# Designing a minibinder for ribosome-binding factor A

The target is ribosome-binding factor A from the Bacteroidota/Chlorobiota group.

Target sequence: MNIRAERVAGEIQKVLSEPIAELARENKAGIATVTSVRMSPDLQIAYVYVSVYGGKISPQAFMNIIETVKPELRQLVGSKVRLRLTPELRFFYDDTFDKIERIEQLLKEAKDSNKSVDENNKSVDEQ

Starting binder: DEEEEIEELFEDIKAKLEYLRRNKDDFDRSEERNLIEKIRKALRAFLKFVEDDDDDDEDDEERREFFIVMAFELFELARLVIELRQ

All structures and binding outcomes here are computer predictions, not measurements.

## 1. Round with I36F, F72Y and R79K

Problem: Is this variant predicted to bind more tightly or more loosely than the parent, the best design so far?

Solution: Much more loosely, with no reliable pose. In the parent, Ile36 on binder helix 2 rests against the target's Ile100, Ile103, Glu104 and Leu107. On binder helix 3, Phe72 meets the target's Thr35 and Arg79 grazes its Thr96. The substitutions look conservative, and without a pose none can be singled out. The starting design remains the parent.

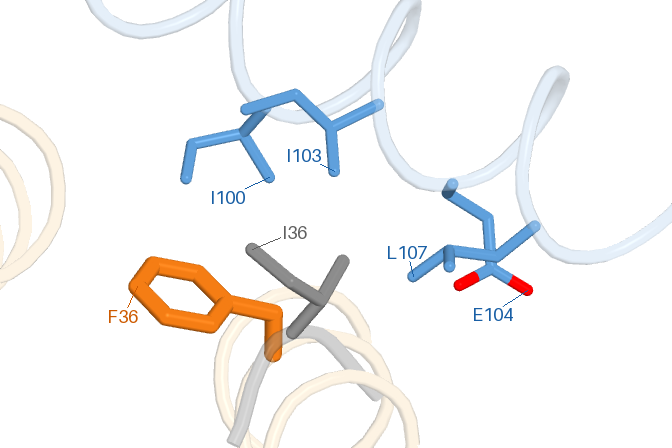
I36F, laid onto the parent's pose near the target's Ile100, Ile103, Glu104 and Leu107, with the old side chain gray, the new one orange and target residues blue. The close-ups each come from a single predicted structure, whose polar contacts are dashed; the text follows the consensus of the predictions, so the two can differ.

## 2. Round with V50Y

Problem: Does V50Y improve or worsen predicted binding?

Solution: Neither; it looks neutral. Val50, on binder helix 2, has no lasting contact, whereas tyrosine reaches the target's Arg25 and Ile31 and makes a backbone hydrogen bond with that arginine. Binder Asp54 also forms a salt bridge with it, while binder Phe75 leaves the target's Thr33. The added contacts bring no net gain, so Val50 stays.

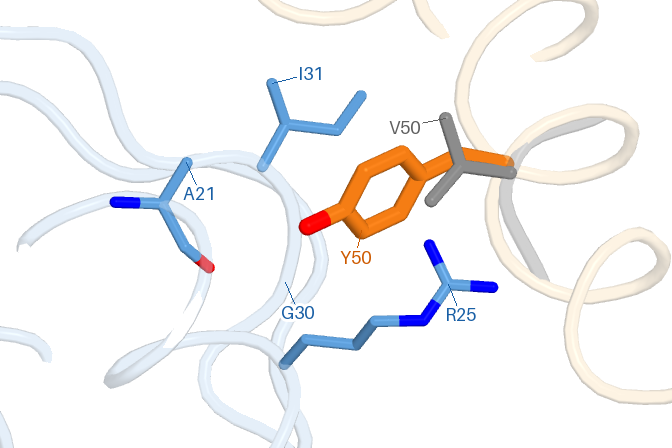
V50Y with the target's Ala21, Arg25, Gly30 and Ile31.

## 3. Round with R44K

Problem: Is the R44K variant expected to be a stronger or weaker binder than the parent?

Solution: It is predicted to be about on par. Arginine and lysine at this helix 2 position both only brush the target's Tyr53. Keeping the charge at so marginal a contact probably alters little. The change is not kept.

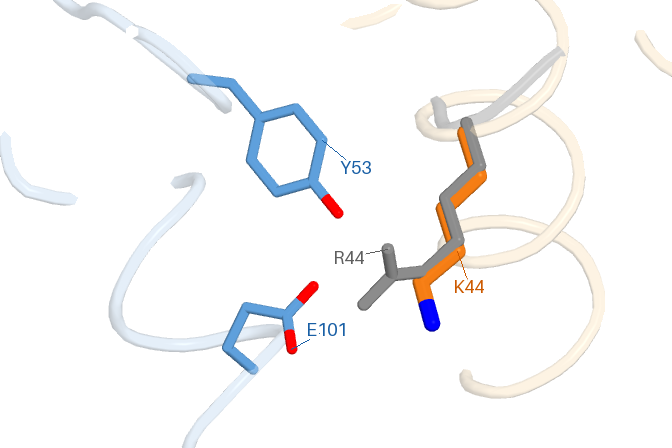
R44K with the target's Tyr53 and Glu101.

## 4. Round with R33S, A71V and F75N

Problem: Is this variant modelled to bind less well than the parent?

Solution: Yes, the prediction is weaker. Binder Phe75, on helix 3, spans the target's Thr33, Thr35, Asp94, Thr96 and Phe97. Asparagine gains a hydrogen bond to the target's Ser51 but gives up Thr33 and Asp94. Binder Val71 presses on the target's Ile31 and Thr33, which alanine only skims, and binder position 33 stays peripheral. Losing the broad aromatic ring is a plausible cause, though not an isolated one. All are dropped.

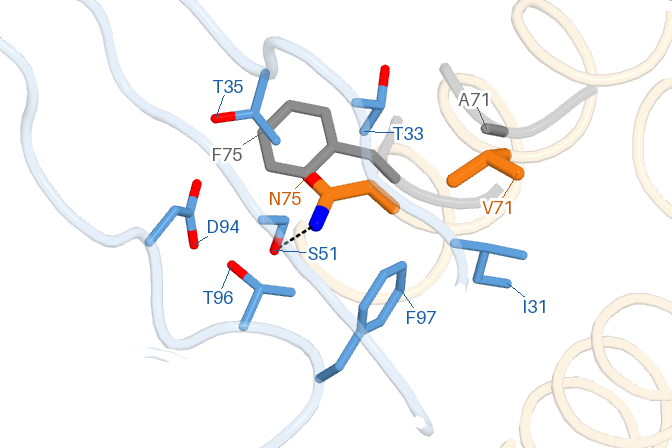
F75N and A71V with the target's Ile31, Thr33, Thr35, Ser51, Asp94, Thr96 and Phe97.

## 5. Round with E37R, L43I and I82G

Problem: Do these changes make predicted binding tighter or looser?

Solution: Far looser, and no dependable pose emerges. E37R removes a negative charge near the target's Glu104, which should be harmless. However, binder Leu43 lies against the target's Tyr53 and Phe97, and binder Ile82 against its Thr96, Lys99 and Ile100. Isoleucine reshapes the first contact, while glycine removes the second side chain and tends to destabilize helices. Either could be responsible, and the parent stands.

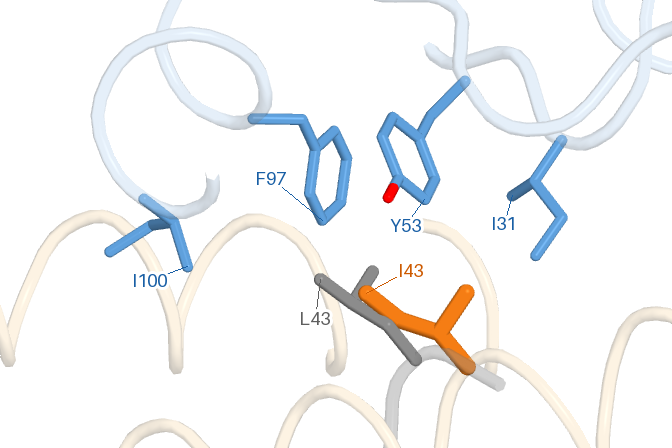
L43I with the target's Ile31, Tyr53, Phe97 and Ile100.

## 6. Round with I36R

Problem: Does I36R help or harm modelled binding?

Solution: It looks neutral. Arginine keeps isoleucine's packing on the target's Ile100 and Ile103, loses Glu104 and Leu107, and hydrogen-bonds to the backbone of Lys99 and Ile100. The salt bridge to the target's Glu101 passes from binder Arg40 to Arg44. New polar bonds may offset the lost packing. Ile36 stays.

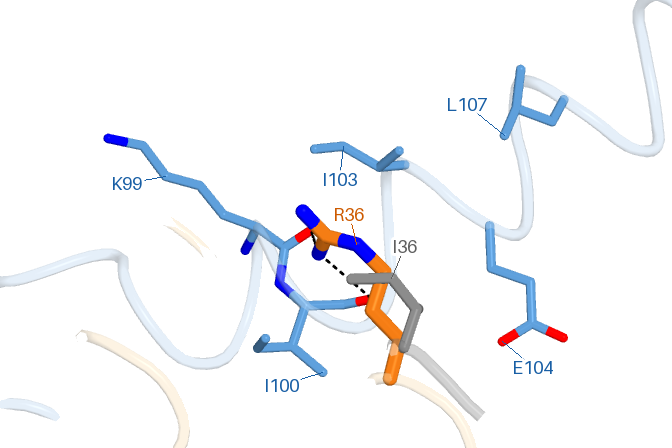
I36R with the target's Lys99, Ile100, Ile103, Glu104 and Leu107.

## 7. Round with R40W, L74F and R85Y

Problem: Is this variant a stronger or weaker predicted binder than the parent?

Solution: Much weaker. Binder Arg40, on helix 2, forms salt bridges with the target's Glu101 and Glu104. Tryptophan covers these residues and reaches Tyr53, but cannot pair with their charges. Binder Arg64 also loses its bridge to the target's Glu18. The helix 3 changes leave their own contacts as they were, with position 74 grazing the target's Phe97 and position 85 on its Ile103. Lost charge pairing is the likeliest explanation, and nothing is kept.

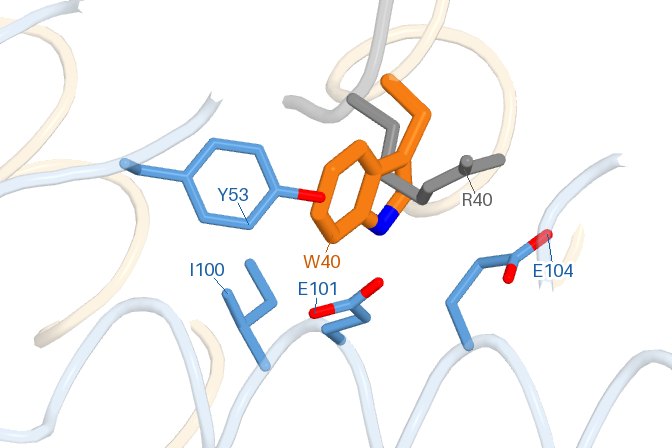
R40W with the target's Tyr53, Ile100, Glu101 and Glu104.

## 8. Round with L47F

Problem: Is the L47F variant expected to bind less well than the parent?

Solution: Yes, predicted binding falls. Leu47, on binder helix 2, sits against the target's Gly30, Ile31 and Gly54. Phenylalanine trades Gly30 for Tyr53. Glycines leave backbone exposed, and a large ring that cannot hydrogen-bond to it may fit poorly there. The change is discarded.

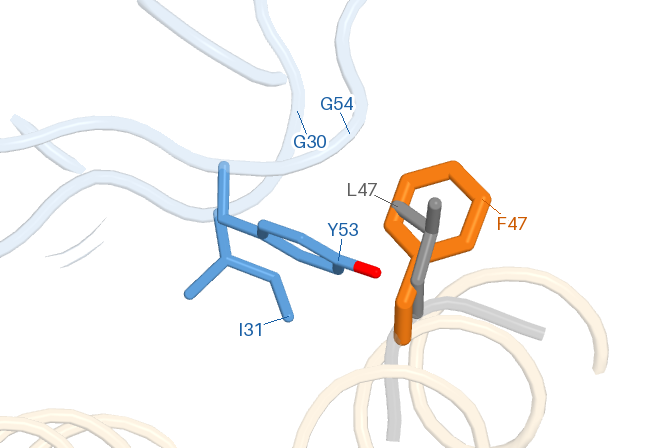
L47F with the target's Gly30, Ile31, Tyr53 and Gly54.

## 9. Round with R29T, E32R and A71F

Problem: Is this variant computed to bind more tightly or more loosely than the parent?

Solution: Much more loosely. Binder Ala71 only skims the target's Ile31, Ala32, Thr33 and Phe97, whereas phenylalanine pushes against all of them and Tyr53. On binder helix 2, Thr29 has no lasting contact, and position 32 and Ile36 both come off the target's Leu107. The ring may wedge the proteins apart, though E32R could also contribute. The parent is unchanged.

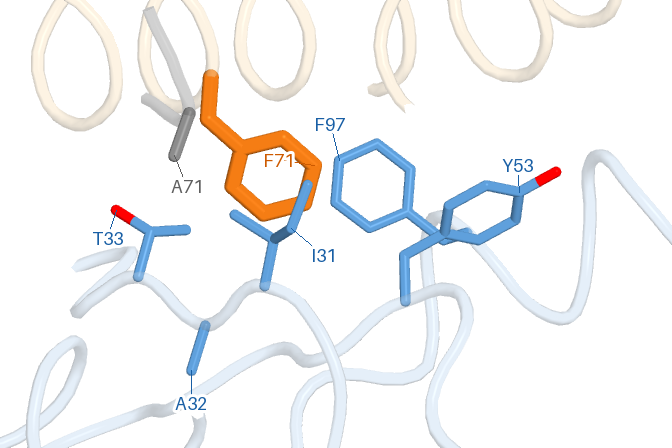
A71F with the target's Ile31, Ala32, Thr33, Tyr53 and Phe97.

## 10. Round with I36F, L47N and F72Y

Problem: Do these changes improve or worsen predicted binding?

Solution: They improve it, and this variant becomes the parent. Binder Phe36 covers the same stretch of target helix as isoleucine, from Ile100 to Leu107, and binder Tyr72 stays on the target's Thr35. Binder Asn47 meets the target's Ile31, Tyr53 and Gly54, as phenylalanine does in round 8, but its amide also hydrogen-bonds to the Gly54 backbone.

Round 1 shares I36F and F72Y, so the contrast points to L47N helping, R79K hurting, or both.

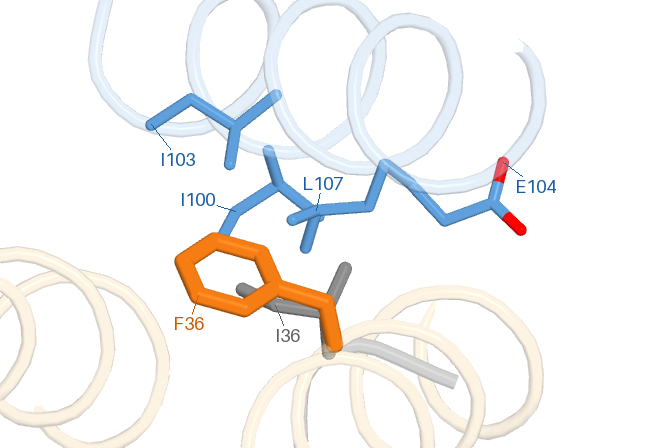
I36F with the target's Ile100, Ile103, Glu104 and Leu107.

## 11. Round with S30D

Problem: Is the S30D variant modelled as stronger or weaker than the new parent?

Solution: Neither; the prediction is about level. Serine and aspartate alike make no lasting target contact from this spot on binder helix 2, so the added charge probably has nothing to act on. Ser30 stays.

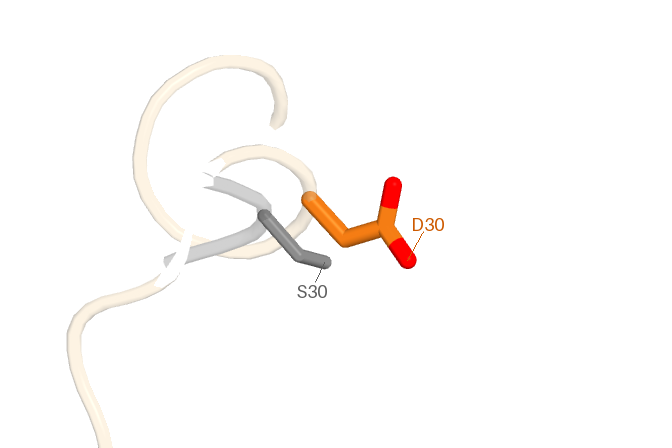
S30D, with no target residue close enough to be drawn.

## 12. Round with R40D

Problem: Is the R40D variant predicted to bind less well than the parent?

Solution: Yes, less well. Binder Arg40 lies against the target's Glu101 and Glu104, with a salt bridge to Glu101. The shorter aspartate loses that bridge and sets a negative charge beside Glu104. This single change supports the inference from round 7 that the acidic patch favors a positive partner. Arg40 stays.

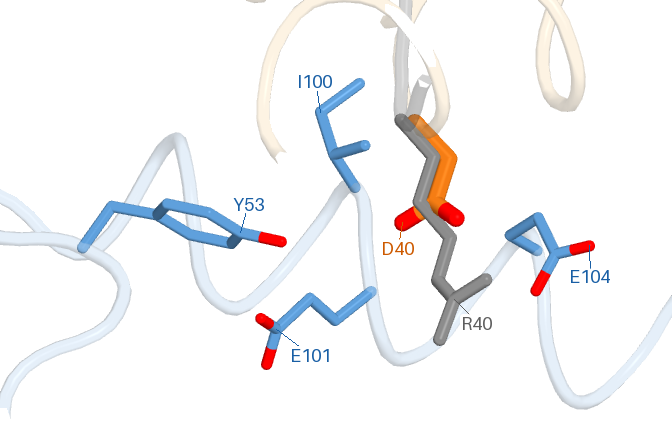
R40D with the target's Tyr53, Ile100, Glu101 and Glu104.

## 13. Round with F36L

Problem: Does F36L tighten or loosen modelled binding?

Solution: It loosens it greatly. Leucine keeps the target's Ile100, Ile103 and Glu104 but falls short of Leu107. Binder Arg33 also leaves that leucine, and binder Ile39 and Leu43 leave the target's Ile100. Arginine at position 36 misses Leu107 without penalty in round 6, though it adds hydrogen bonds. Leucine offers no such compensation and may unsettle the neighboring packing. Phe36 stays.

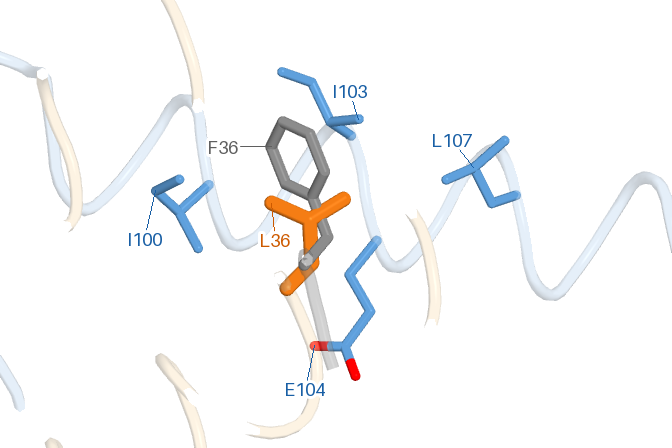
F36L with the target's Ile100, Ile103, Glu104 and Leu107.

## 14. Round with E37M

Problem: Does E37M improve or worsen computed binding?

Solution: Neither. Glutamate and methionine at this helix 2 position both have only a glancing contact with the target's Glu104. Any repulsion removed is presumably too small to matter, and the change is not adopted.

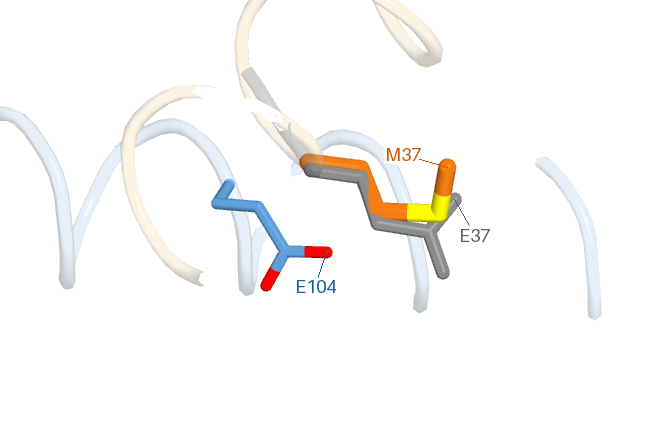
E37M with the target's Glu104.

## 15. Round with R79L

Problem: Is the R79L variant a stronger or weaker predicted binder than the parent?

Solution: Far weaker, with no trustworthy pose. Binder Arg79, on helix 3, only grazes the target's Thr96, so its contacts do not explain the drop. The pose is also lost in round 1, which includes R79K, hinting that arginine itself matters, beyond its charge. Arg79 stays.

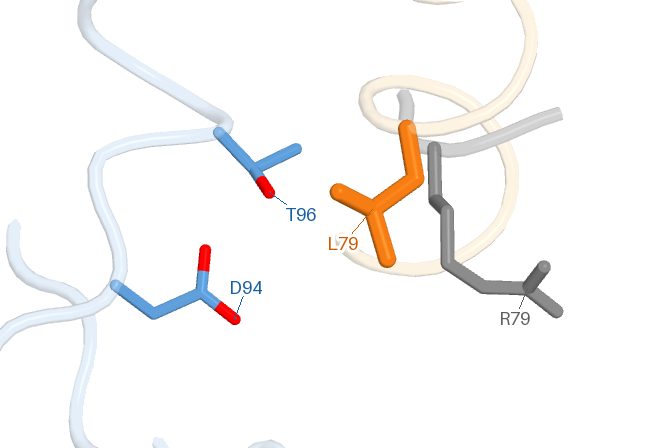
R79L, laid onto the parent's pose near the target's Asp94 and Thr96.

## 16. Round with R40L, A71E and F75M

Problem: Is this variant expected to bind less well than the parent?

Solution: Yes, far less well in the prediction, which settles on no pose. The changes remove binder Arg40's pairing with the target's Glu101, put a charge near its hydrophobic Ile31 and Phe97, and take away the ring that lies on its Thr35, Thr96 and Phe97. Each could hurt, and their effects cannot be separated. None is kept.

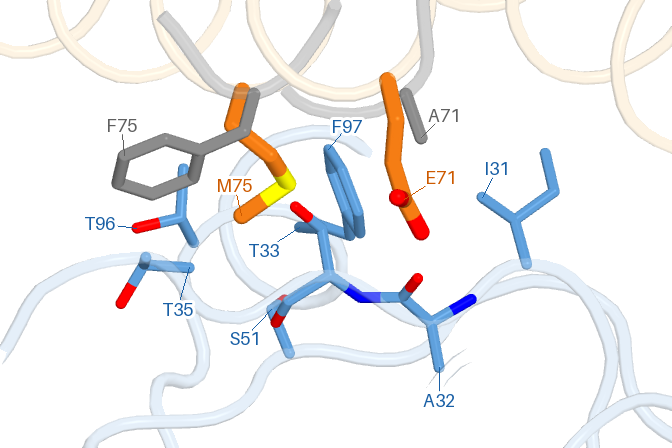
F75M and A71E, laid onto the parent's pose near the target's Ile31, Ala32, Thr33, Thr35, Ser51, Thr96 and Phe97.

## 17. Round with F36Y, A71V and I82L

Problem: Is predicted binding tighter or looser with these changes?

Solution: Looser. Binder Tyr36 keeps phenylalanine's contacts, Leu82 adds the target's Thr96 to Lys99 and Ile100, and Val71 again presses on the target's Ile31 and Thr33. The contacts show no obvious loss. Every variant that enlarges Ala71 fares worse, which suggests crowding, but each carries other changes too. The parent stands.

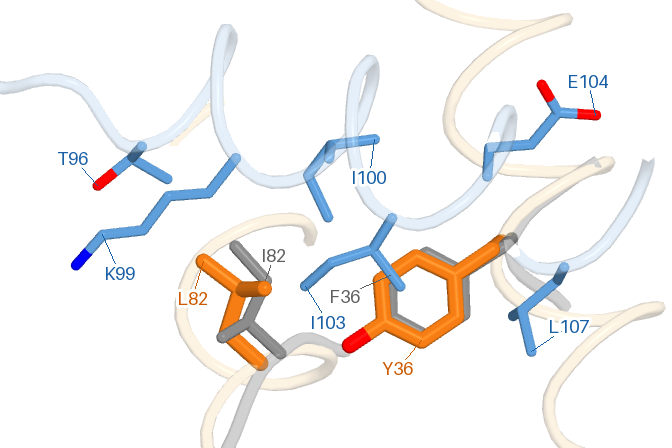
F36Y and I82L with the target's Thr96, Lys99, Ile100, Ile103, Glu104 and Leu107.

## 18. Round with L43Q

Problem: Does L43Q improve or worsen predicted binding?

Solution: It improves it, and the change is kept. On binder helix 2, glutamine retains leucine's packing on the target's Tyr53 and Phe97 but releases Ile100, which binder Arg40 now touches. Binder Tyr72 gains the target's Thr33 and binder Leu74 its Phe97, while binder Arg44 and Asn47 ease off its Tyr53. No hydrogen bond from glutamine appears, so its flexible side chain may simply let both helices settle better.

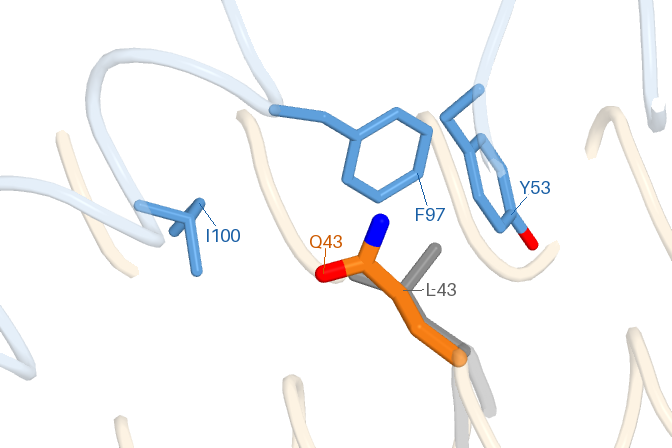
L43Q with the target's Tyr53, Phe97 and Ile100.

## The resulting design

The best design carries I36F, L43Q, L47N and F72Y. It has a confidently modelled interface and is predicted to bind better than the starting binder.

Final binder: DEEEEIEELFEDIKAKLEYLRRNKDDFDRSEERNLFEKIRKAQRAFNKFVEDDDDDDEDDEERREFFIVMAYELFELARLVIELRQ

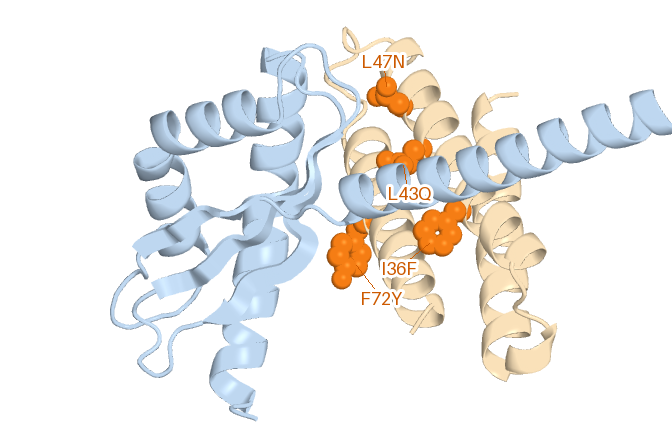
The whole final complex, with the target pale blue, the binder pale orange and side chains that differ from the start as orange spheres.

## What the target wants

Along the target helix from Thr96 to Leu107, the predictions favor hydrophobic cover from binder Phe36, Ile39, Ala78 and Ile82, with a positive Arg40 facing the target's Glu101 and Glu104. They disfavor leucine at binder position 36 and aspartate at 40.

Around the target's strands and Phe97, they favor Gln43 over leucine and, less certainly, an aromatic ring at binder position 75, a small residue at 71 and asparagine at 47 to bond with the target's Gly54 backbone. Phenylalanine at 47 is disfavored.

They also favor keeping binder Arg79 despite its slight contact. Binder Arg64 and Ile68 meet the target's Glu18 but are untested, and the single changes at binder positions 30, 37, 44 and 50 bring no predicted gain.